Binder design against 3-methyl-2-oxobutanoate hydroxymethyltransferase

The binder covers a patch of strands, loops and short helical stretches on 3-methyl-2-oxobutanoate hydroxymethyltransferase from a Phycisphaerae bacterium. It is a 68-residue minibinder that lays its first helix across this surface and pairs its third strand with a target strand. All structures and binding effects here are computed, not measured.

Target sequence: MGSLSQSISKIGRYKAEATTAEMAVGLISLAEQMVGSGASMLLVEGTAAEVTEIITSRCEVPVIGIGAGPHCDGQILIAPDVLGLIQGPCPKFSKSYDNLAERTVKAFEAYAGEVENQQYPDAEHSYHMKSGELERLQELLDKP

Starting binder: MTEKERKALKRRMIDEVFEDLKREAEENGAFFEAIQIAEEVFFLIAAGKDSNGEPYLETAVIVLKLKN

A model of the two together, with the target as the first chain:
């Protein structure tokens, strides 16, 4: 999600749990400071659900959560995590809704095998010259 | 302001952020799109080169909770 924050003046992003009242006060102040500085949206990652709810109720801009509890204006996850395309550990907040890694590898292996063996493209997936036109082309290419 | 009016305003702000991200990407030789796949669901695509010149391709799903 790094590229989504390239417009600093438009998106205020932070990652903080804010599990104590002191940390929460600081984070709420930071959120309000970002909005006051012109942020049109906040992107909050890993924040305690209760703190996120407070921030969302106080802010006049949309608050989008990444593992920040259900009480905000929307949720965001990277698509590979949702689709199950990532091998290896994921953050606690990430949830997978499919297992496409296996299916993707199998599909690519089948495609690559057909290319290697000259099975793809077959006649159904090819275009051909009209009758007589190859001969005519060869005549044209032989002209001085 | 009612909660319904707040949600509508926030939804307009999100739409504007998507448009601004697309314009900024185009100005910098990069790519951004927010593809709407349902009323409140968008598939986001960002591609380009980072500050080190390395190519990136990032995709995400955003689900809004802003309709009444």
């Amino acid at each position: 999600m790094g590229s989504l924050s390239q417009s600093i003046s438009k998106i205020g992003r932070y990652k903080a749990e804010a599990t104590t009242a002191e940390m929460a006060v600081g984070l709420i102040s930071l959120a309000e400071q970002m909005v006051g500085s012109g942020a049109s949206m906040l992107l909050v990652e890993g924040t305690a659900a209760e703190v996120t709810e407070i921030i969302t109720s106080r802010c006049e801009v949309p608050v989008i959560g990444i593992g920040a509890g259900p009480h905000c204006d929307g949720q965001i996850l990277i698509a590979p995590d949702v689709l199950g395309l990532i091998q290896g550990p994921c953050p606690k907040f990430s949830k997978s809704y499919d297992n496409l890694a296996e299916r993707t590898v199998k599909a690519f292996e089948a495609y690559a095998g057909e290319v290697e063996n000259q099975q793809y493209p077959d006649a159904e997936h090819s275009y051909h010259m009209k009758s007589g036109e190859l001969e005519r082309l060869q005549e044209l290419l032989d002209k001085p | 302001m009612t909660e319904k009016e707040r949600k509508a305003l926030k939804r307009r702000m999100i739409d504007e952020v998507f448009e601004d991200l697309k314009r900024e990407a185009e100005e910098n030789g990069a790519f951004f799109e927010a593809i709407q796949i349902a009323e409140e669901v968008f598939f986001l695509i960002a591609a380009g080169k980072d500050s080190n010149g390395e190519p990136y391709l990032e995709t995400a799903v955003i689900v809004l909770k802003l309709k009444n």

Each step edits the running best and is compared with it.

Step 1 makes I14T, F31Y and K65L, and the modelled interaction gets stronger. On the helix, T14 keeps contact with target M41 but gives up P62 and I64. In the loop after the third strand, L65 loses lysine's hydrogen bond to target P70, keeps the backbone bond to D73, and now rests against D73 and G74. Position 31 stays off the interface. The leucine packing may help, though no edit is isolated. All three are carried forward.

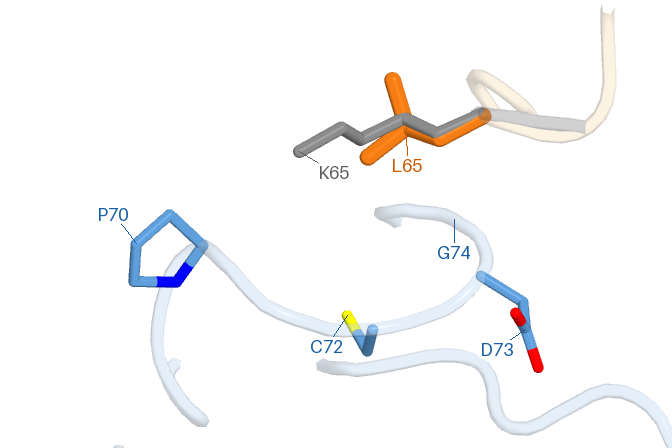
K65L, with the old side chain gray, the new one orange, and target P70, C72, D73 and G74 blue. In every panel, a dashed line is a polar contact in that particular model; the discussion ignores those that don't recur across predictions.

Step 2, with A60S, L64R and L66R, is predicted to impair binding severely. S60 still meets target I76, but puts a hydroxyl beside a hydrocarbon side chain. R64, like the leucine, only grazes the target, while R66 loses the packing against target D73. Polar replacements seem ill suited to this stretch.

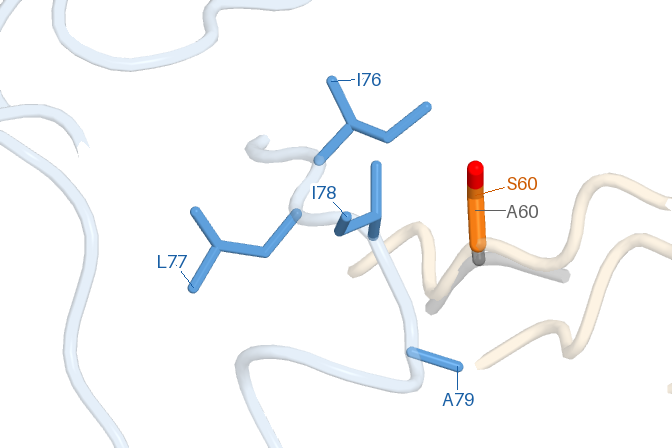
A60S beside target I76, L77, I78 and A79.

In step 3, K10L, E24N and V61M make the modelled interaction weaker. Binder K10 forms a salt bridge with target D73 and hydrogen-bonds to the backbone of T56 and C59; leucine can do neither. N24 loses glutamate's hydrogen bonds to target S7, while M61 preserves the strand pairing.

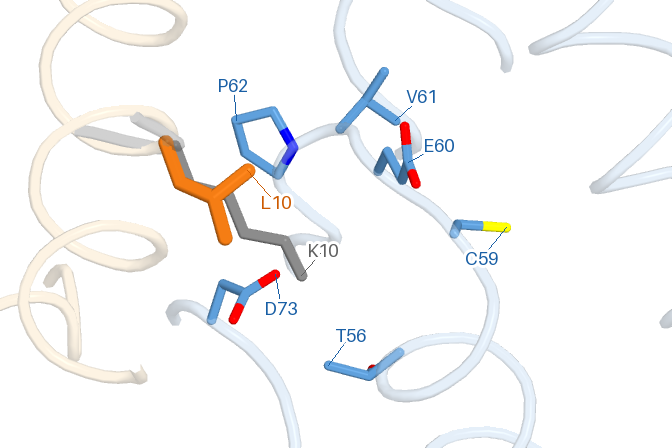
K10L near target T56, C59, P62 and D73.

Step 4 introduces V17L, E27Y and L66N, predicted to be strongly deleterious. The longer L17 trades target I11 and S40 for target K10, and binder L21 also leaves I11, suggesting a poorer fit for the helix. N66 hardly reaches target D73, and position 27 stays uninvolved.

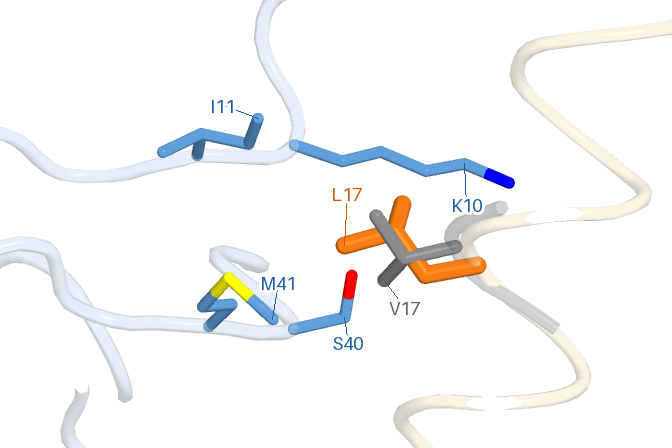
V17L among target K10, I11, S40 and M41.

Step 5 combines E24K, V61E and I62F, and is far inferior by the score. The complex cannot be modelled reliably, so the new contacts are unknown. Reversing the charge near target S7, or adding charge and bulk to the pairing strand, could be responsible.

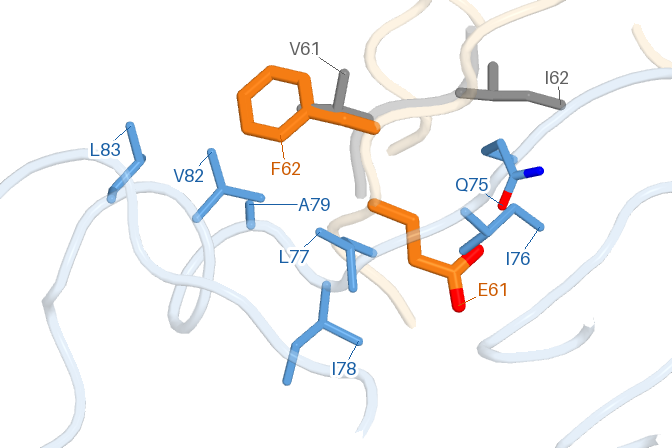
V61E and I62F with target Q75 through A79.

With K10L, I62L and L64I in step 6, the modelled interaction gets much weaker. The strand edits keep similar contacts. L10 again lacks lysine's polar bonds, and binder R6 releases the backbone of target T56, S57 and C59 while pairing with D73. That new salt bridge apparently does not compensate.

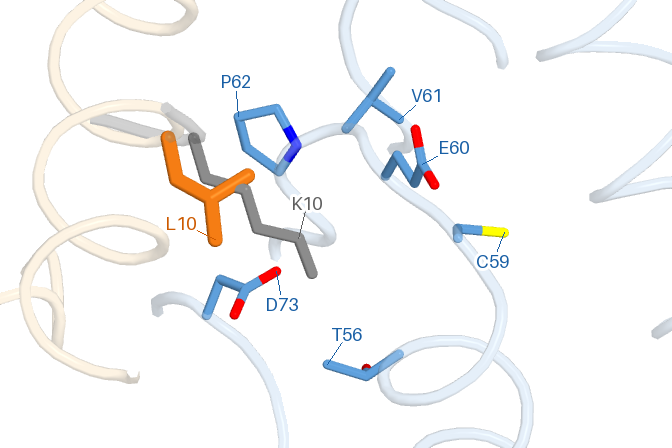
K10L with target T56, C59, V61, P62 and D73.

Step 7 brings K10R, L21M and E27F, which are predicted to impair binding. R10 keeps the salt bridge and backbone bonds, even adding one to target V61, but binder R6 loses its bonds to target S57 and C59. M21 still touches target I11, and F27 makes no lasting contact. Perhaps the larger arginine disturbs R6.

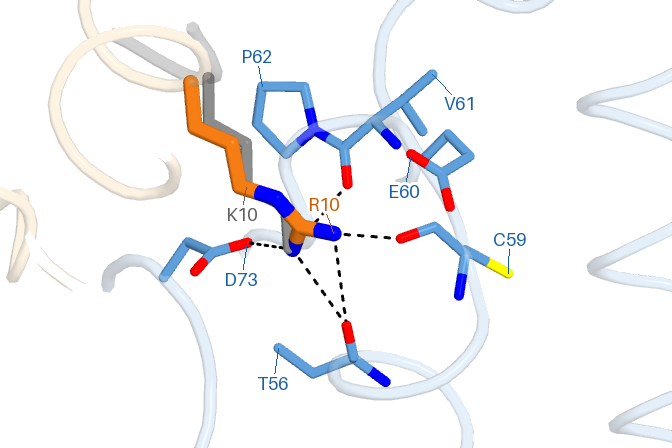
K10R beside target T56, C59, V61 and D73.

Step 8 tries L21S, N28L and L64I, and the result is far inferior by the score. The small, polar S21 leaves target I11 for I8, plausibly costing a hydrophobic contact. L28 loses a faint touch on target S3, and position 64 remains marginal.

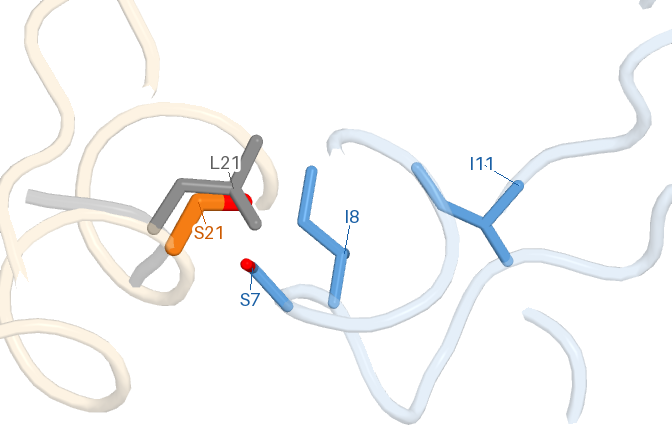
L21S near target S7, I8 and I11.

In step 9, K10M, E24N and I62M are predicted to be deleterious. M10 reaches target D73 but has no charge to pair with it and drops the backbone bonds. N24 loses target S7, while M62 retains target I64 and I76. Matching lysine's length seems insufficient.

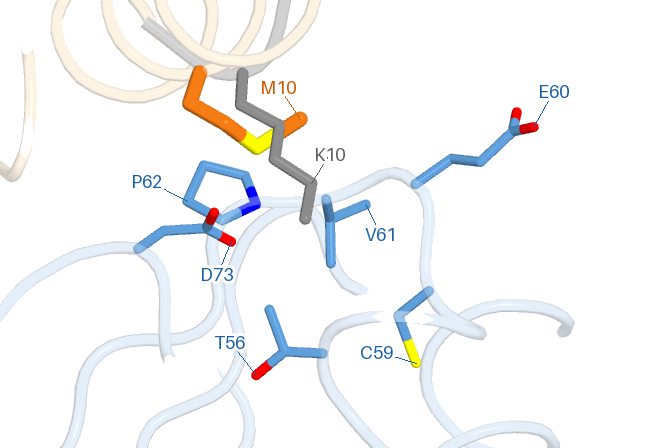
K10M near target T56, C59, P62 and D73.

Step 10 makes M1N, K10A and E27H, and the modelled interaction gets far weaker. Of lysine's target partners, A10 keeps only P62, and farther along the helix binder L21 loses target I11. Positions 1 and 27 had little or no contact to lose, making the shortened side chain the likeliest cause.

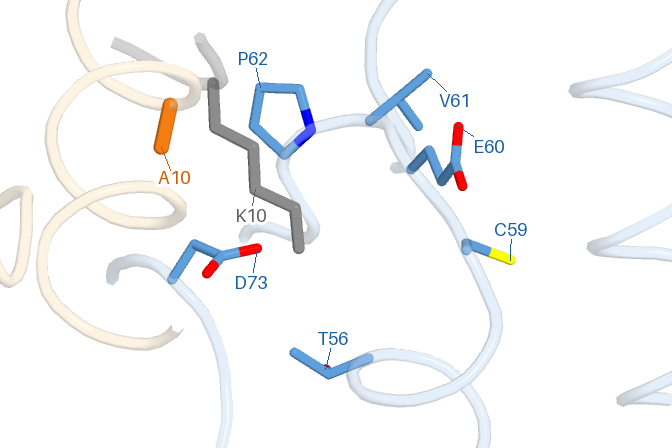
K10A with target T56, C59, P62 and D73.

Step 11, with T14V, E19D and Y56F, is inferior by the score. V14 exchanges target M41 for P62, F56 gains contact with target S3, and position 19 stays clear of the target. These contacts offer no clear explanation.

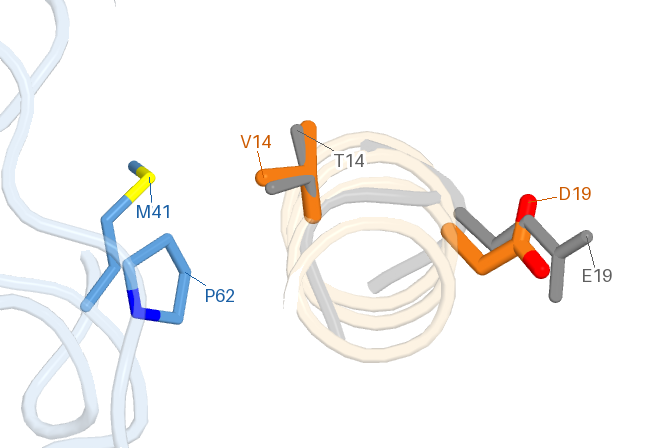
T14V and E19D with target M41 and P62.

Step 12 introduces E27Q, L44P and L65Q, predicted to impair binding greatly. Q65 adds hydrogen bonds to target P70, C72 and Q75, and Q27 contacts nothing. However, binder A60 loses target I76, and binder I62 loses target I64. Proline lacks a backbone NH, so P44 may distort the second strand and the sheet around it, outweighing the added bonds.

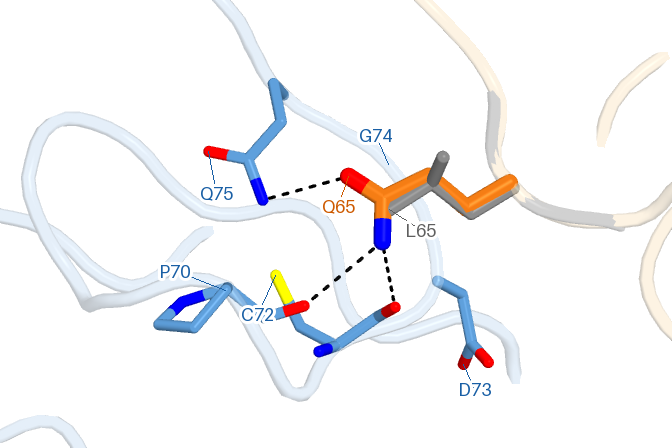
L65Q beside target P70, C72, D73, G74 and Q75.

Step 13 combines L9R, A30G and A38G, and is predicted to improve binding. L9 had no stable target contact, whereas R9 forms a salt bridge with target E60, an acid already paired with binder R6. Neither glycine touches the target. The added charge pair is the likeliest explanation, though it is not tested alone. This design becomes the running best.

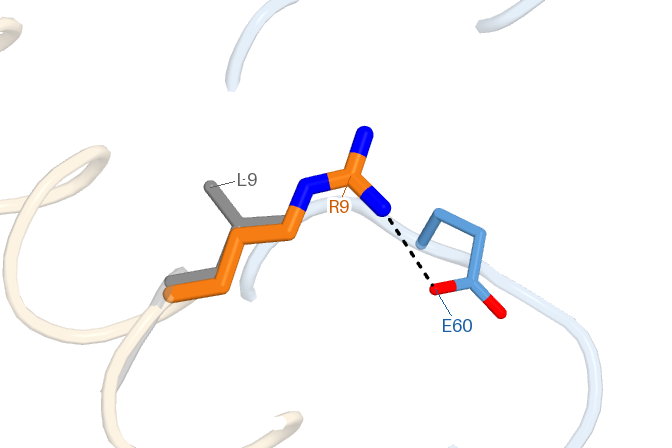
L9R beside target E60.

In step 14, E16R, Q36E and E39D are predicted to be neutral. None of these positions engages the target before or after, so the altered charges find no partner there. The running best stays.

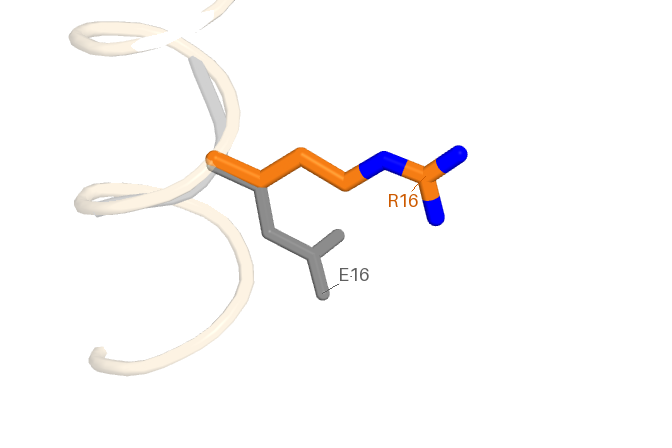
E16R, with no target residue close enough to draw.

With T14I, D20E and I62H in step 15, the modelled interaction gets weaker. I14 regains target P62 and I64, and E20 moves from target I8 to target K10. H62 keeps isoleucine's neighbours, target I64 and I76, but its polar ring may suit them poorly.

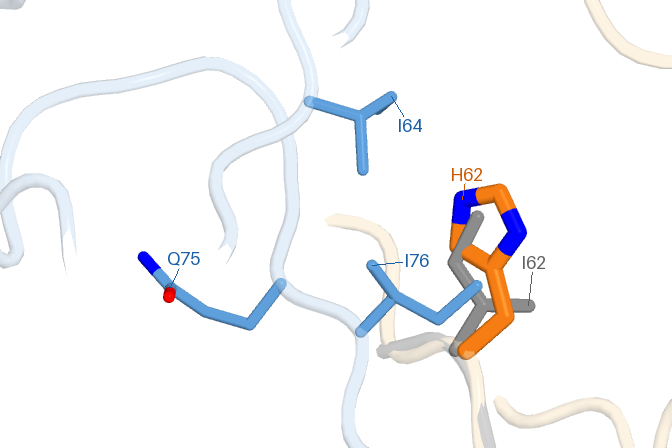
I62H near target I64, Q75 and I76.

Step 16 tries I35V, Q36E and E39D, and is about equal by the score. All three lie off the interface in both designs, which may explain the tolerance. They are not kept.

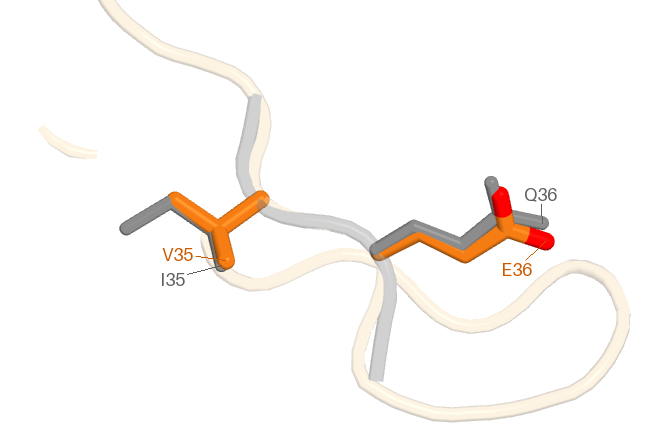
I35V and Q36E, with no target residue near enough to show.

Step 17 makes R6A, R23V and L66N, predicted to be deleterious. A6 loses arginine's salt bridge to target E60 and its backbone bonds to T56, S57 and C59. N66 only brushes target D73, and position 23 remains out of contact. Either loss could matter.

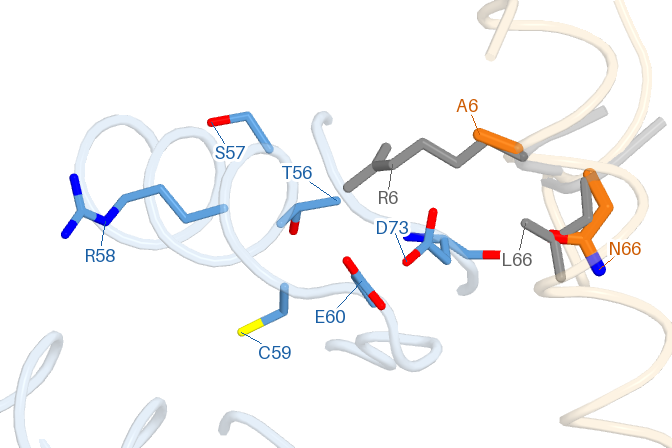
R6A and L66N with target T56 through E60 and D73.

Step 18 brings E24L, V63Q and L66K, and the modelled interaction gets much weaker. In this running best, binder E24 hydrogen-bonds to the backbone of target I8, which a leucine side chain cannot do. Q63 keeps the backbone pairing with target Q75. K66, like arginine earlier, loses target D73 despite its complementary charge.

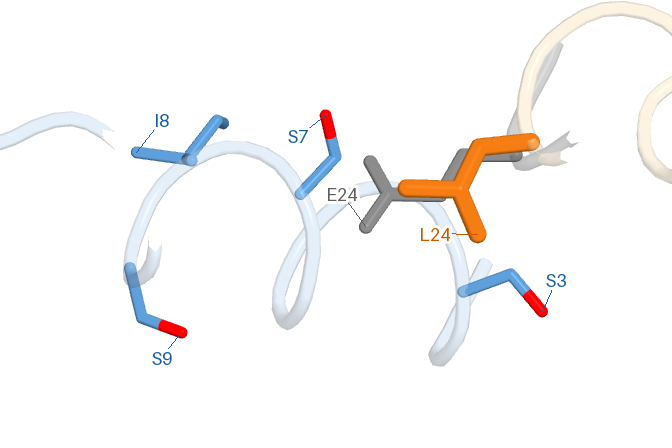
E24L near target S3, S7, I8 and S9.

The overall best comes from step 13 and carries L9R, I14T, A30G, F31Y, A38G and K65L. It is far superior to the start by the score, and its interface is predicted with confidence.

Final binder: MTEKERKARKRRMTDEVFEDLKREAEENGGYFEAIQIGEEVFFLIAAGKDSNGEPYLETAVIVLLLKN

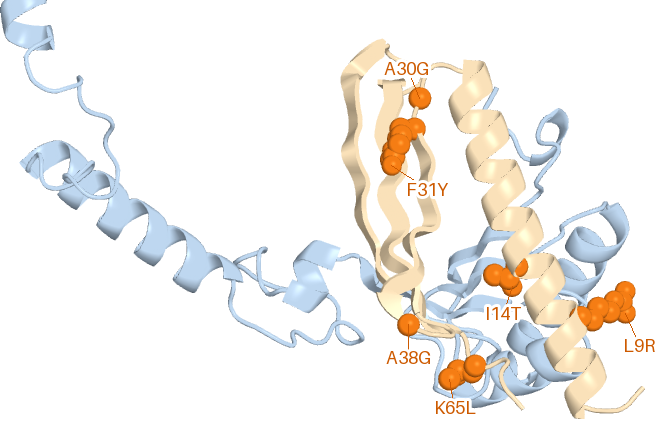
The final complex, with the target pale blue, the binder pale orange, and side chains that differ from the start as orange spheres.

Because edits came in groups, preferences at single positions are inferences. On the binder helix, the predictions favor arginines at 6 and 9 for target E60, and lysine at 10 for target D73, with R6 and K10 also bonding to the target backbone between T56 and C59. They favor keeping binder M13, T14, V17 and L21 over the mostly hydrophobic patch of target I11, M41, V61 and P62, and glutamate at 24 near target S7 and I8.

On the third strand, they favor backbone pairing of binder 59, 61, 63 and 65 with target A79, L77, Q75 and D73. Binder A60 and I62 supply nonpolar side chains for target I76, and leucines at 65 and 66 cover target D73. The predictions argue against replacing binder K10, removing R6, placing polar residues at 21, 60, 62 or 66, and putting proline in the sheet.